A leucine on one of the target's helices sits in the middle of this site, with loops from both antibody chains gathered around it. The target is a nuclear transport factor 2 family protein from Dyella, and the binder is an antibody Fv.

Target sequence: MNIDLEAGLHPTVHRAISALQGGDKLAWLTCFTAAAKLFDNGKRGNFHQFSRDSVGVMHFIAIEHIDSDGRGLRGWLHLDHREEVIAYFKFRVDSTEMCSRLDVARLEGAQHLSLQDDR

Starting design: VH: EVQLVQSGAEVKKPGSSVKVSCKASGGFLIGYIISWVRQAPGQGLEWMGAIVPDFGSANYAQKFQGRVTITADESTSTAYMELSSLRSEDTAVYYCARVDYENFTFEYWGQGTLVTVSS VL: NFMLTQPHSVSESPGKTVTISCTRSSGSFSSSSVQWYQQRPGSAPTTVIYENNKRASGVPDRFSGSIDSSSNSASLTISGLKTEDEADYYCQSFNRSQTTVIFGGGTKLTVL

In silico complex, binder last:
């Protein structure tokens, strides 16, 4: 799924979202620090497991808002099995220009976005 | 301590394929990358591609796209590199390496596998 | 992709100091670190410097790495040069935007 990602995203976030859209798991991982943390609707998750299960499965089909710092975006996210949800991704970019934290949320209720909430 | 042990030297005819194996003693750790690098006689190091073994997806250097296939078998802790349509200029030592994905540091190298392509 | 350019060869006497340069053609090393590898004849490369200036385990403190942002170059410096340091040295970095590993062309160090 191709979306115009040029407007407003921080360069590292742009690379991460492009990797997500293209299903490029290696490119995705190399946007993040080794100790990167994942939070799904405020609940601490496993970043590596999220990456393994989500990259190549999820992709944005429309972006409705990009935060003013370019590190957060809200949009329609395609999930597996034809499910589409409004989701928010927020990246923490550290001083080395790598992501140290990813927060994800489904904005319609308190349900977790991750495909594997129980591990 | 991690050791990478590669399969033995091979002599191949032009137009054939070669498949080199790389076994990780102590297994693959989650989130580590296995990368392949070759070195023709008297030449420098040339990156071929990489795989995240527990994800199963691989990325290739553009020069080798279409001719190289990198795979991994987690059950045997073994990665493979297959290069097809061999030519004499493919004569080289082929190295596997375990790579940290944060900075793509080649932390551990296999001993190398000489592949000779001759008529 | 960017290129990493190294001198083809350098030489120096035992006990002296040598510096091997690695110049990046475009972009900045701030977006990706530099690694340095030593390769003796007939052997696989081994890591000497990672993350610009960190020594790999077992590497003597006479090996050091640095970055010069003004010239967009990295340097490997070997002080107290020993004959056992005679080897090929490669710098390496990663192009995150292209998901591609870049090696320098290599530098042959001769200890005379």
């Amino acid at each position: 799924m191709n979306i115009d990602l040029e407007a407003g995203l921080h360069p590292t976030v742009h690379r991460a979202i492009s990797a997500l859209q293209g299903g490029d798991k290696l490119a995705w991982l190399t946007c993040f620090t080794a100790a990167a943390k994942l939070f799904d609707n405020g609940k601490r998750g496993n970043f590596h497991q999220f990456s393994r299960d989500s990259v190549g499965v999820m992709h944005f089909i429309a972006i409705e808002h990009i935060d003013s710092d370019g590190r957060g975006l809200r949009g329609w996210l395609h999930l597996d099995h034809r499910e589409e949800v409004i989701a928010y991704f927020k990246f923490r970019v550290d001083s080395t220009e790598m992501c140290s934290r990813l927060d994800v949320a489904r904005l319609e209720g308190a349900q977790h976005l991750s495909l594997q909430d129980d591990r | 301590e991690v050791q990478l042990v590669q399969s033995g030297a091979e002599v191949k005819k032009p137009g054939s394929s070669v498949k080199v194996s790389c076994k990780a003693s102590g297994g693959f750790l989650i989130g580590y990358i296995i990368s392949w690098v070759r070195q023709a006689p008297g030449q420098g190091l040339e990156w071929m591609g990489a795989i995240v073994p527990d994800f199963g997806s691989a990325n290739y250097a553009q020069k080798f796209q279409g001719r190289v296939t990198i795979t991994a078998d987690e059950s045997t802790s073994t990665a493979y590199m297959e290069l097809s349509s061999l030519r004499s200029e493919d004569t080289a030592v082929y190295y596997c390496a375990r790579v940290d994905y944060e900075n793509f540091t080649f932390e551990y190298w296999g001993q190398g596998t000489l592949v000779t392509v001759s008529s | 992709n960017f290129m990493l350019t190294q001198p083809h060869s350098v030489s120096e006497s035992p006990g002296k100091t040598v510096t091997i340069s690695c110049t990046r053609s475009s972009g900045s090393f701030s977006s990706s670190s530099v690694q340095w590898y030593q390769q003796r004849p007939g052997s696989a490369p081994t890591t000497v410097i990672y993350e610009n200036n960190k020594r790999a385990s077992g590497v003597p403190d006479r090996f050091s790495g640095s970055i010069d942002s003004s010239s967009n170059s990295a340097s490997l410096t070997i002080s107290g040069l020993k004959t056992e340091d005679e080897a090929d040295y490669y710098c390496q970095s990663f192009n995150r935007s292209q998901t591609t590993v870049i090696f320098g062309g290599g530098t042959k160090l001769t200890v005379l």

That leucine is L26. In the starting design, CDR-H2 covers it along with the target's K25, L29 and the helix bearing H48, while CDR-H3 and CDR-L3 meet around the target's T30. Binder residues carry a VH or VL label, and unlabelled residues belong to the target. Numbering is sequential along each chain, with no antibody scheme applied.

All structures and binding effects here come from computation, not experiment. Each trial alters the template, meaning the best design so far.

## Trial 1: VH 104, VL 30 and VL 94

F to G at VH position 104, S to T at VL position 30 and F to Y at VL position 94 are together predicted to diminish binding sharply. In the template, VH F104 rests against L26 and T30, VL F94 also meets T30, and VL S30 only grazes T96. The variant cannot be placed reliably on the target. Glycine may leave a hole in CDR-H3, but its effect is not isolated.

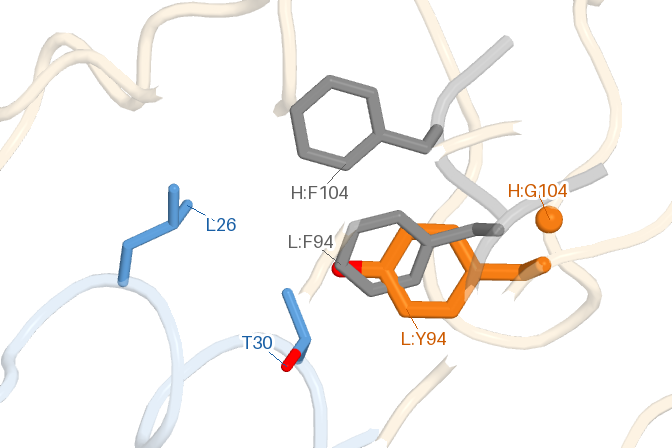
VL F94Y and VH F104G near L26 and T30, with old side chains gray, new ones orange and target residues blue. Throughout, dashed lines are the polar contacts of just the one model drawn; the description keeps to bonds found in a majority of the models.

## Trial 2: VH 106

F to A at VH position 106 comes out far behind in the prediction. This CDR-H3 phenylalanine has no stable contact with the target, yet without it no dependable complex emerges. The ring may support the loop or the pairing of VH with VL.

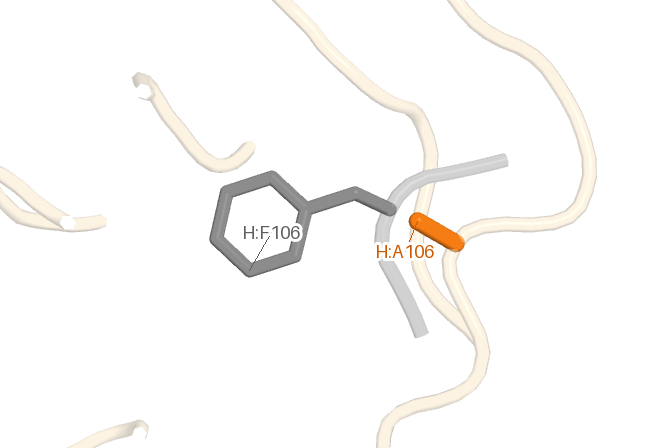
VH F106A, with no target residue close enough to draw.

## Trial 3: VL 96

R to D at VL position 96 is expected to hurt badly. The CDR-L3 arginine lies against R15 and M98 and hydrogen-bonds to the backbone of T30, whereas the variant's placement is uncertain. An acid might seem a natural partner for R15, but aspartate probably lacks the reach to replace these contacts.

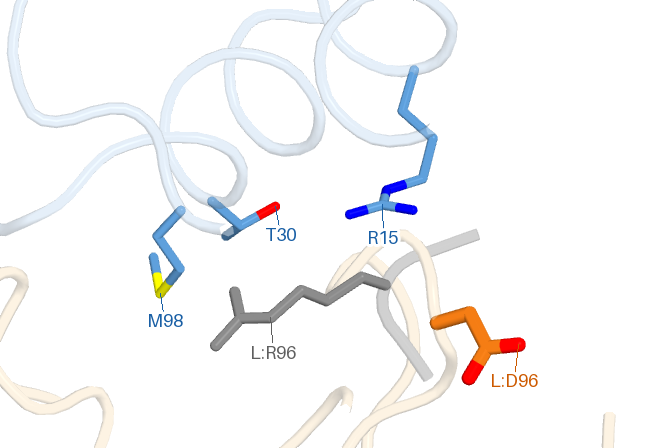
VL R96D, laid onto the template's pose, near R15, T30 and M98.

## Trial 4: VH 55, VH 57 and VL 97

Combining F to N at VH position 55, S to E at VH position 57 and S to W at VL position 97 greatly diminishes predicted binding. VH F55 normally nestles among K25, L29, H48, S51 and R52, with VH S57 against K25 and VL S97 just brushing R15. The variant has no trustworthy pose. Trading a well-packed ring for a small polar group is a plausible cause, though the other substitutions may contribute.

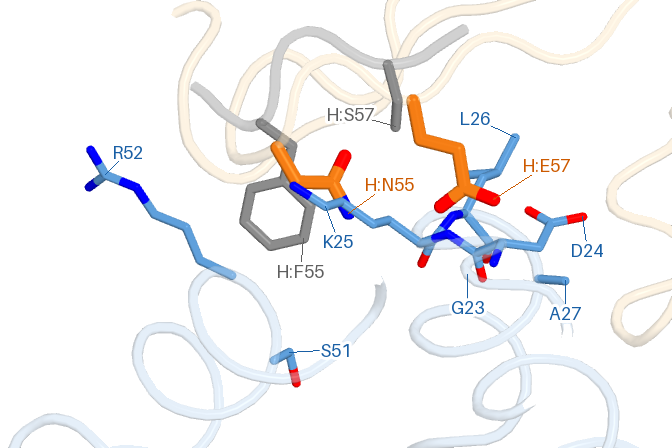
VH F55N and S57E, laid onto the template's pose, near target residues including K25, S51 and R52.

## Trial 5: VH 31, 55 and 101

In VH, G to M at position 31, F to I at position 55 and Y to R at position 101 come out far behind in the prediction. The design gives up both the VH F55 ring and VH Y101, which lies over L29, T30 and A34. It also adds bulk where VH G31 skims H48. With no reliable model of the complex, the damage cannot be traced to one substitution.

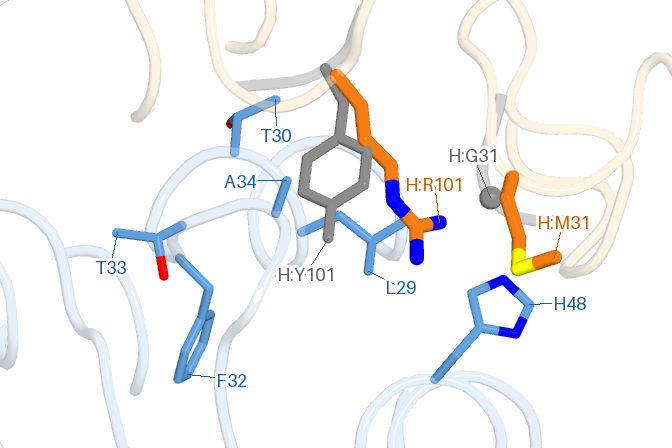
VH Y101R and G31M, laid onto the template's pose, near target residues including L29, T30, A34 and H48.

## Trial 6: VH 101, VL 94 and VL 98

Y to H at VH position 101, F to L at VL position 94 and Q to T at VL position 98 are predicted to boost binding, and all three enter the template. VH H101 gives up the tyrosine's contact with T30, stays against L29 and A34, and adds hydrogen bonds to the backbone of L29 and F32. VL L94 still meets T30, while VL position 98 has no lasting contact before or after.

A compact ring with nitrogen atoms seems well suited to the backbone available where the target's helix gives way to a loop. Still, the gain belongs to the three substitutions together.

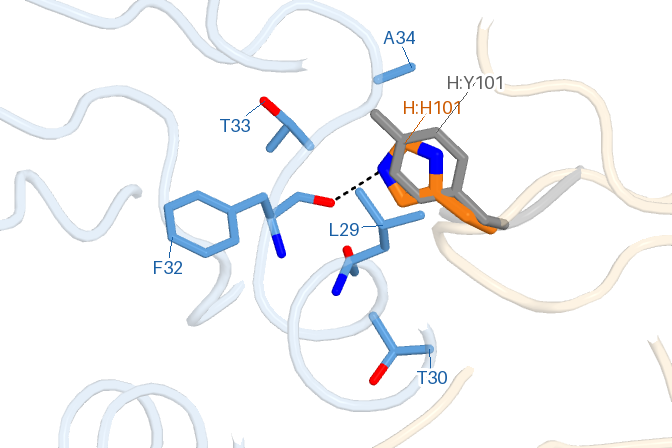
VH Y101H beside L29, T30, F32, T33 and A34.

## Trial 7: VH 30 and 59

I to L at VH position 30 with N to H at VH position 59 leaves predicted binding about the same, so the template stays. VH L30 meets H48 as the isoleucine does. VH H59 keeps the contact with L26 but loses the hydrogen bond to D24, and VH H101 loses its bond to L29. Those bonds appear to be either dispensable or compensated here.

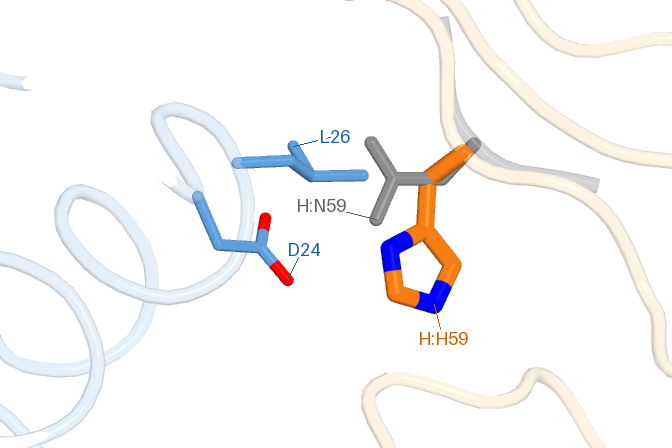
VH N59H beside D24 and L26.

## Trial 8: VH 55

F to W at VH position 55 is expected to hurt. Tryptophan keeps the same neighbours, K25, L29, H48, S51 and R52, and even adds a hydrogen bond to H48. The bond from VH H101 to L29 disappears, but that also happens in trial 7 without a net cost. The contacts offer no clear explanation, though the larger ring may fit less comfortably between the helices.

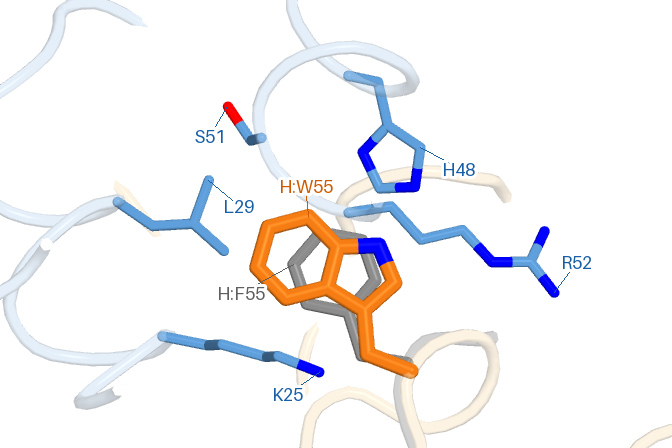
VH F55W among K25, L29, H48, S51 and R52.

## Trial 9: VH 104

F to M at VH position 104 comes out ahead in the prediction and joins the template. Methionine stays on L26 and lets go of T30. Nearby, VL T99 gains contact with A27, while VH H101 loses its hydrogen bond to L29. A flexible hydrophobic side chain may mould around L26 better than a rigid ring, letting CDR-L3 settle against the helix.

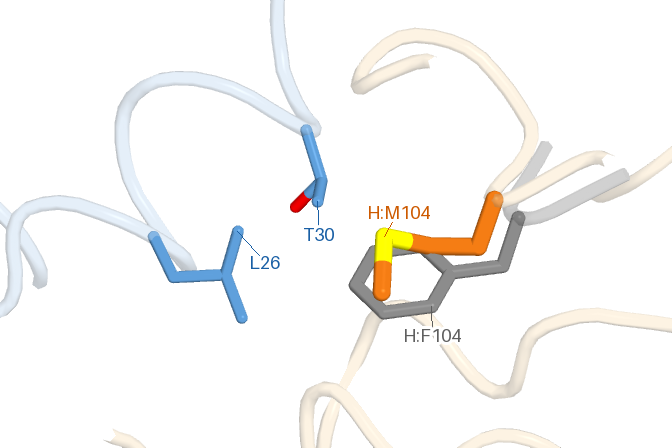
VH F104M beside L26 and T30.

## Trial 10: VH 28

F to S at VH position 28 makes little difference to predicted binding and is not kept. Neither side chain at this CDR-H1 position steadily touches the target, which may explain why such a large chemical change is tolerated. VH V52 picks up a contact with L26, with no evident benefit.

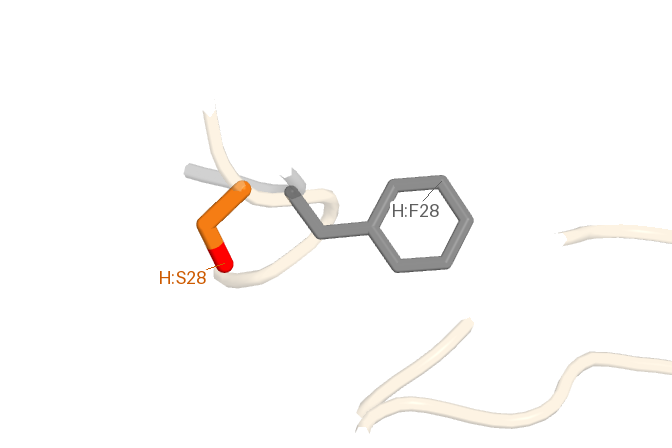
VH F28S, with no target residue near enough to show.

## Trial 11: VH 52

V to I at VH position 52 is expected to help, giving a new template. In the preceding template, this CDR-H2 valine touches only L29, whereas isoleucine reaches K25, L26 and L29. The extra carbon probably fills space against the two leucines and the nonpolar stem of the lysine, while preserving valine's branched shape.

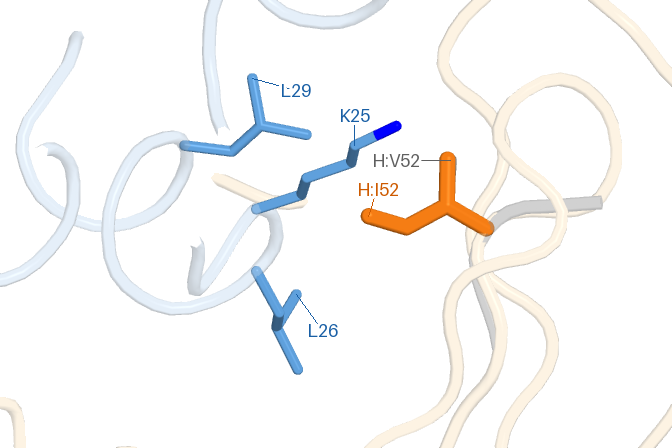
VH V52I beside K25, L26 and L29.

## Trial 12: VH 105

T to A at VH position 105 comes out about level in the prediction, and the threonine stays. Neither residue makes a lasting target contact from this spot in CDR-H3. VH I52 loses its contact with L29, apparently at little cost.

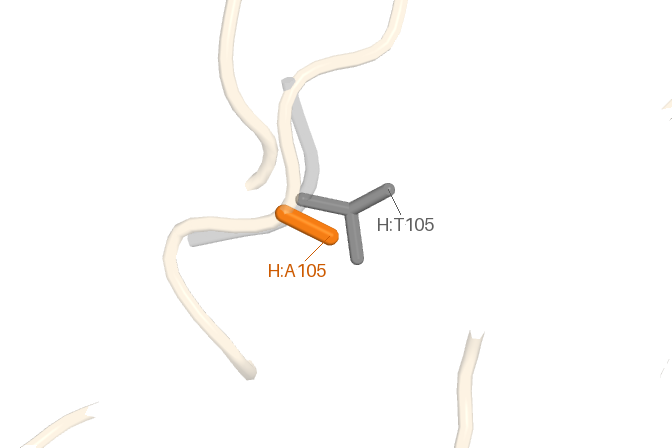
VH T105A, with no target residue within drawing distance.

## Trial 13: VH 54 and 59

D to R at VH position 54 with N to D at VH position 59 is predicted to diminish binding severely. In the template, VH D54 touches and hydrogen-bonds to H48, and VH N59 hydrogen-bonds to D24. Both bonds vanish. VH R54 makes a backbone hydrogen bond to R52 but brings positive charges together, while VH D59, still on L26, puts an acid beside D24. Lost bonds and repulsion are both plausible causes.

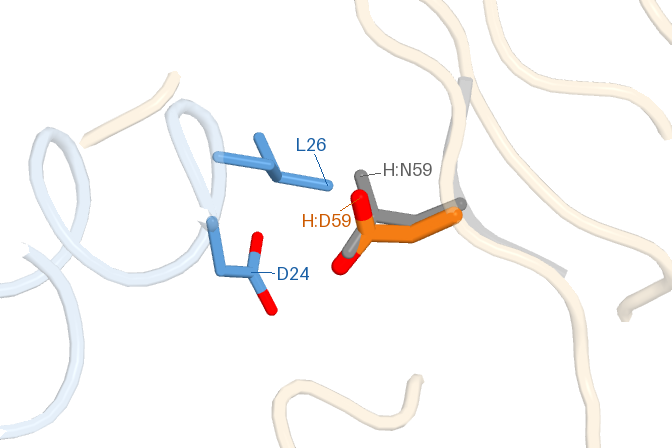
VH N59D beside D24 and L26.

## Trial 14: VH 55 and VL 96

F to A at VH position 55 plus R to E at VL position 96 is expected to hurt greatly. No convincing pose remains. Alanine is presumably too small to span the helices as VH F55 does, and glutamate replaces an arginine that touches R15, M98 and the T30 backbone. That arginine sits close to the like charge of R15, yet neither variant with an acid in its place is favored.

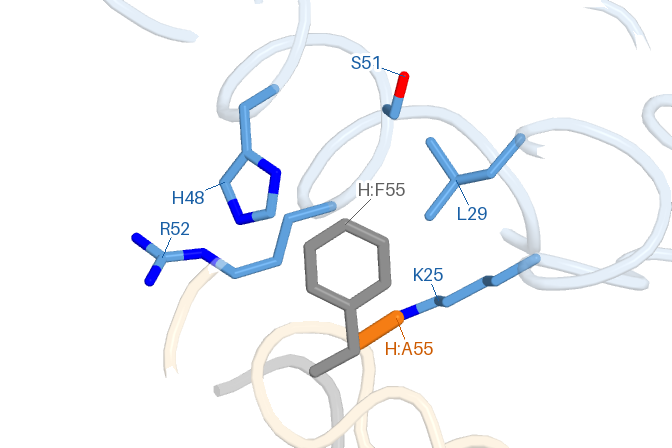
VH F55A, laid onto the template's pose, among K25, L29, H48, S51 and R52.

## Trial 15: VH 29 and 53

L to T at VH position 29 with P to I at VH position 53 is predicted to boost binding, and both are carried forward. Neither position has a steady target contact before or after, so contacts do not explain the gain. Replacing proline could relax CDR-H2 next to VH I52 and VH D54, or the threonine could adjust CDR-H1.

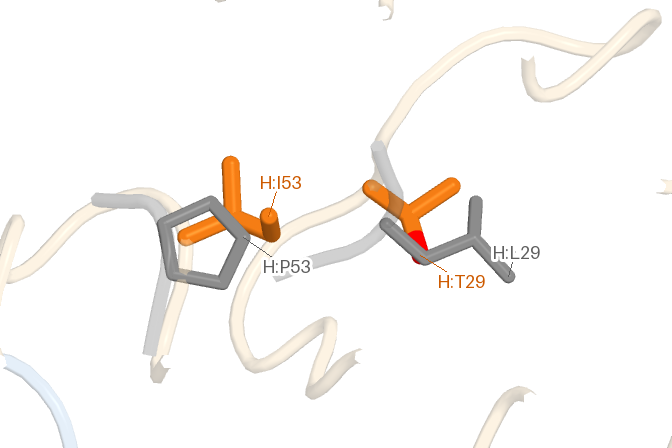
VH L29T and P53I, with no target residue close enough to draw.

## Trial 16: VH 54 and 59

D to L at VH position 54 with N to D at VH position 59 comes out far behind in the prediction. Leucine loses the aspartate's interactions with H48 and makes a backbone hydrogen bond to R52. VH D59 stays on L26 but again trades a hydrogen bond for a like charge near D24. VH F55 slips off L29, and new contacts from VH I30 to Q49 and VH E102 to A34 do not compensate.

Since leucine is neutral, repulsion from R52 cannot explain both this result and trial 13. The variants share the loss of VH D54 and the acid beside D24, and no trial separates the two.

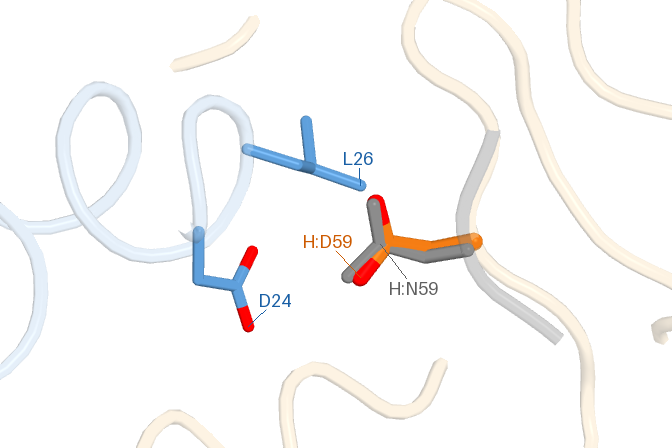
VH N59D with the target's D24 and L26.

## What this target wants

The best design is the template from trial 15, which comes out far ahead of the start in the prediction. It carries L29T, V52I, P53I, Y101H and F104M in VH, and F94L and Q98T in VL.

Final design: VH: EVQLVQSGAEVKKPGSSVKVSCKASGGFTIGYIISWVRQAPGQGLEWMGAIIIDFGSANYAQKFQGRVTITADESTSTAYMELSSLRSEDTAVYYCARVDHENMTFEYWGQGTLVTVSS VL: NFMLTQPHSVSESPGKTVTISCTRSSGSFSSSSVQWYQQRPGSAPTTVIYENNKRASGVPDRFSGSIDSSSNSASLTISGLKTEDEADYYCQSLNRSTTTVIFGGGTKLTVL

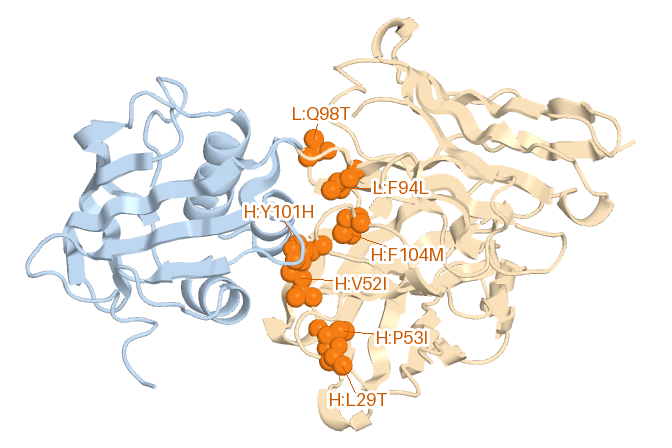
The whole final complex, with the target pale blue, the binder pale orange and side chains that differ from the start as orange spheres.

The predictions favor closely fitted hydrophobic side chains around L26 and L29: isoleucine over valine at VH 52, methionine over phenylalanine at VH 104, and phenylalanine over tryptophan at VH 55, where the ring bridges to the H48 helix. VL L94 and VL T99 extend this packing to T30 and A27.

Around that core, the favored design uses polar side chains. VH H101 and VH E102 hydrogen-bond to the loop backbone from F32 to A34, VH D54 pairs with H48, and a neutral residue at VH 59 faces D24. At VL 96, a long arginine reaches R15, M98 and the T30 backbone.

The predictions argue against an acid at VL 96, and against replacing VH D54 while putting an acid at VH 59. Every variant with a smaller residue at VH 55 also falls far behind, though each carries other substitutions. Positions without steady target contacts matter too: the predictions favor keeping the ring of VH F106 and combining VH T29 with VH I53.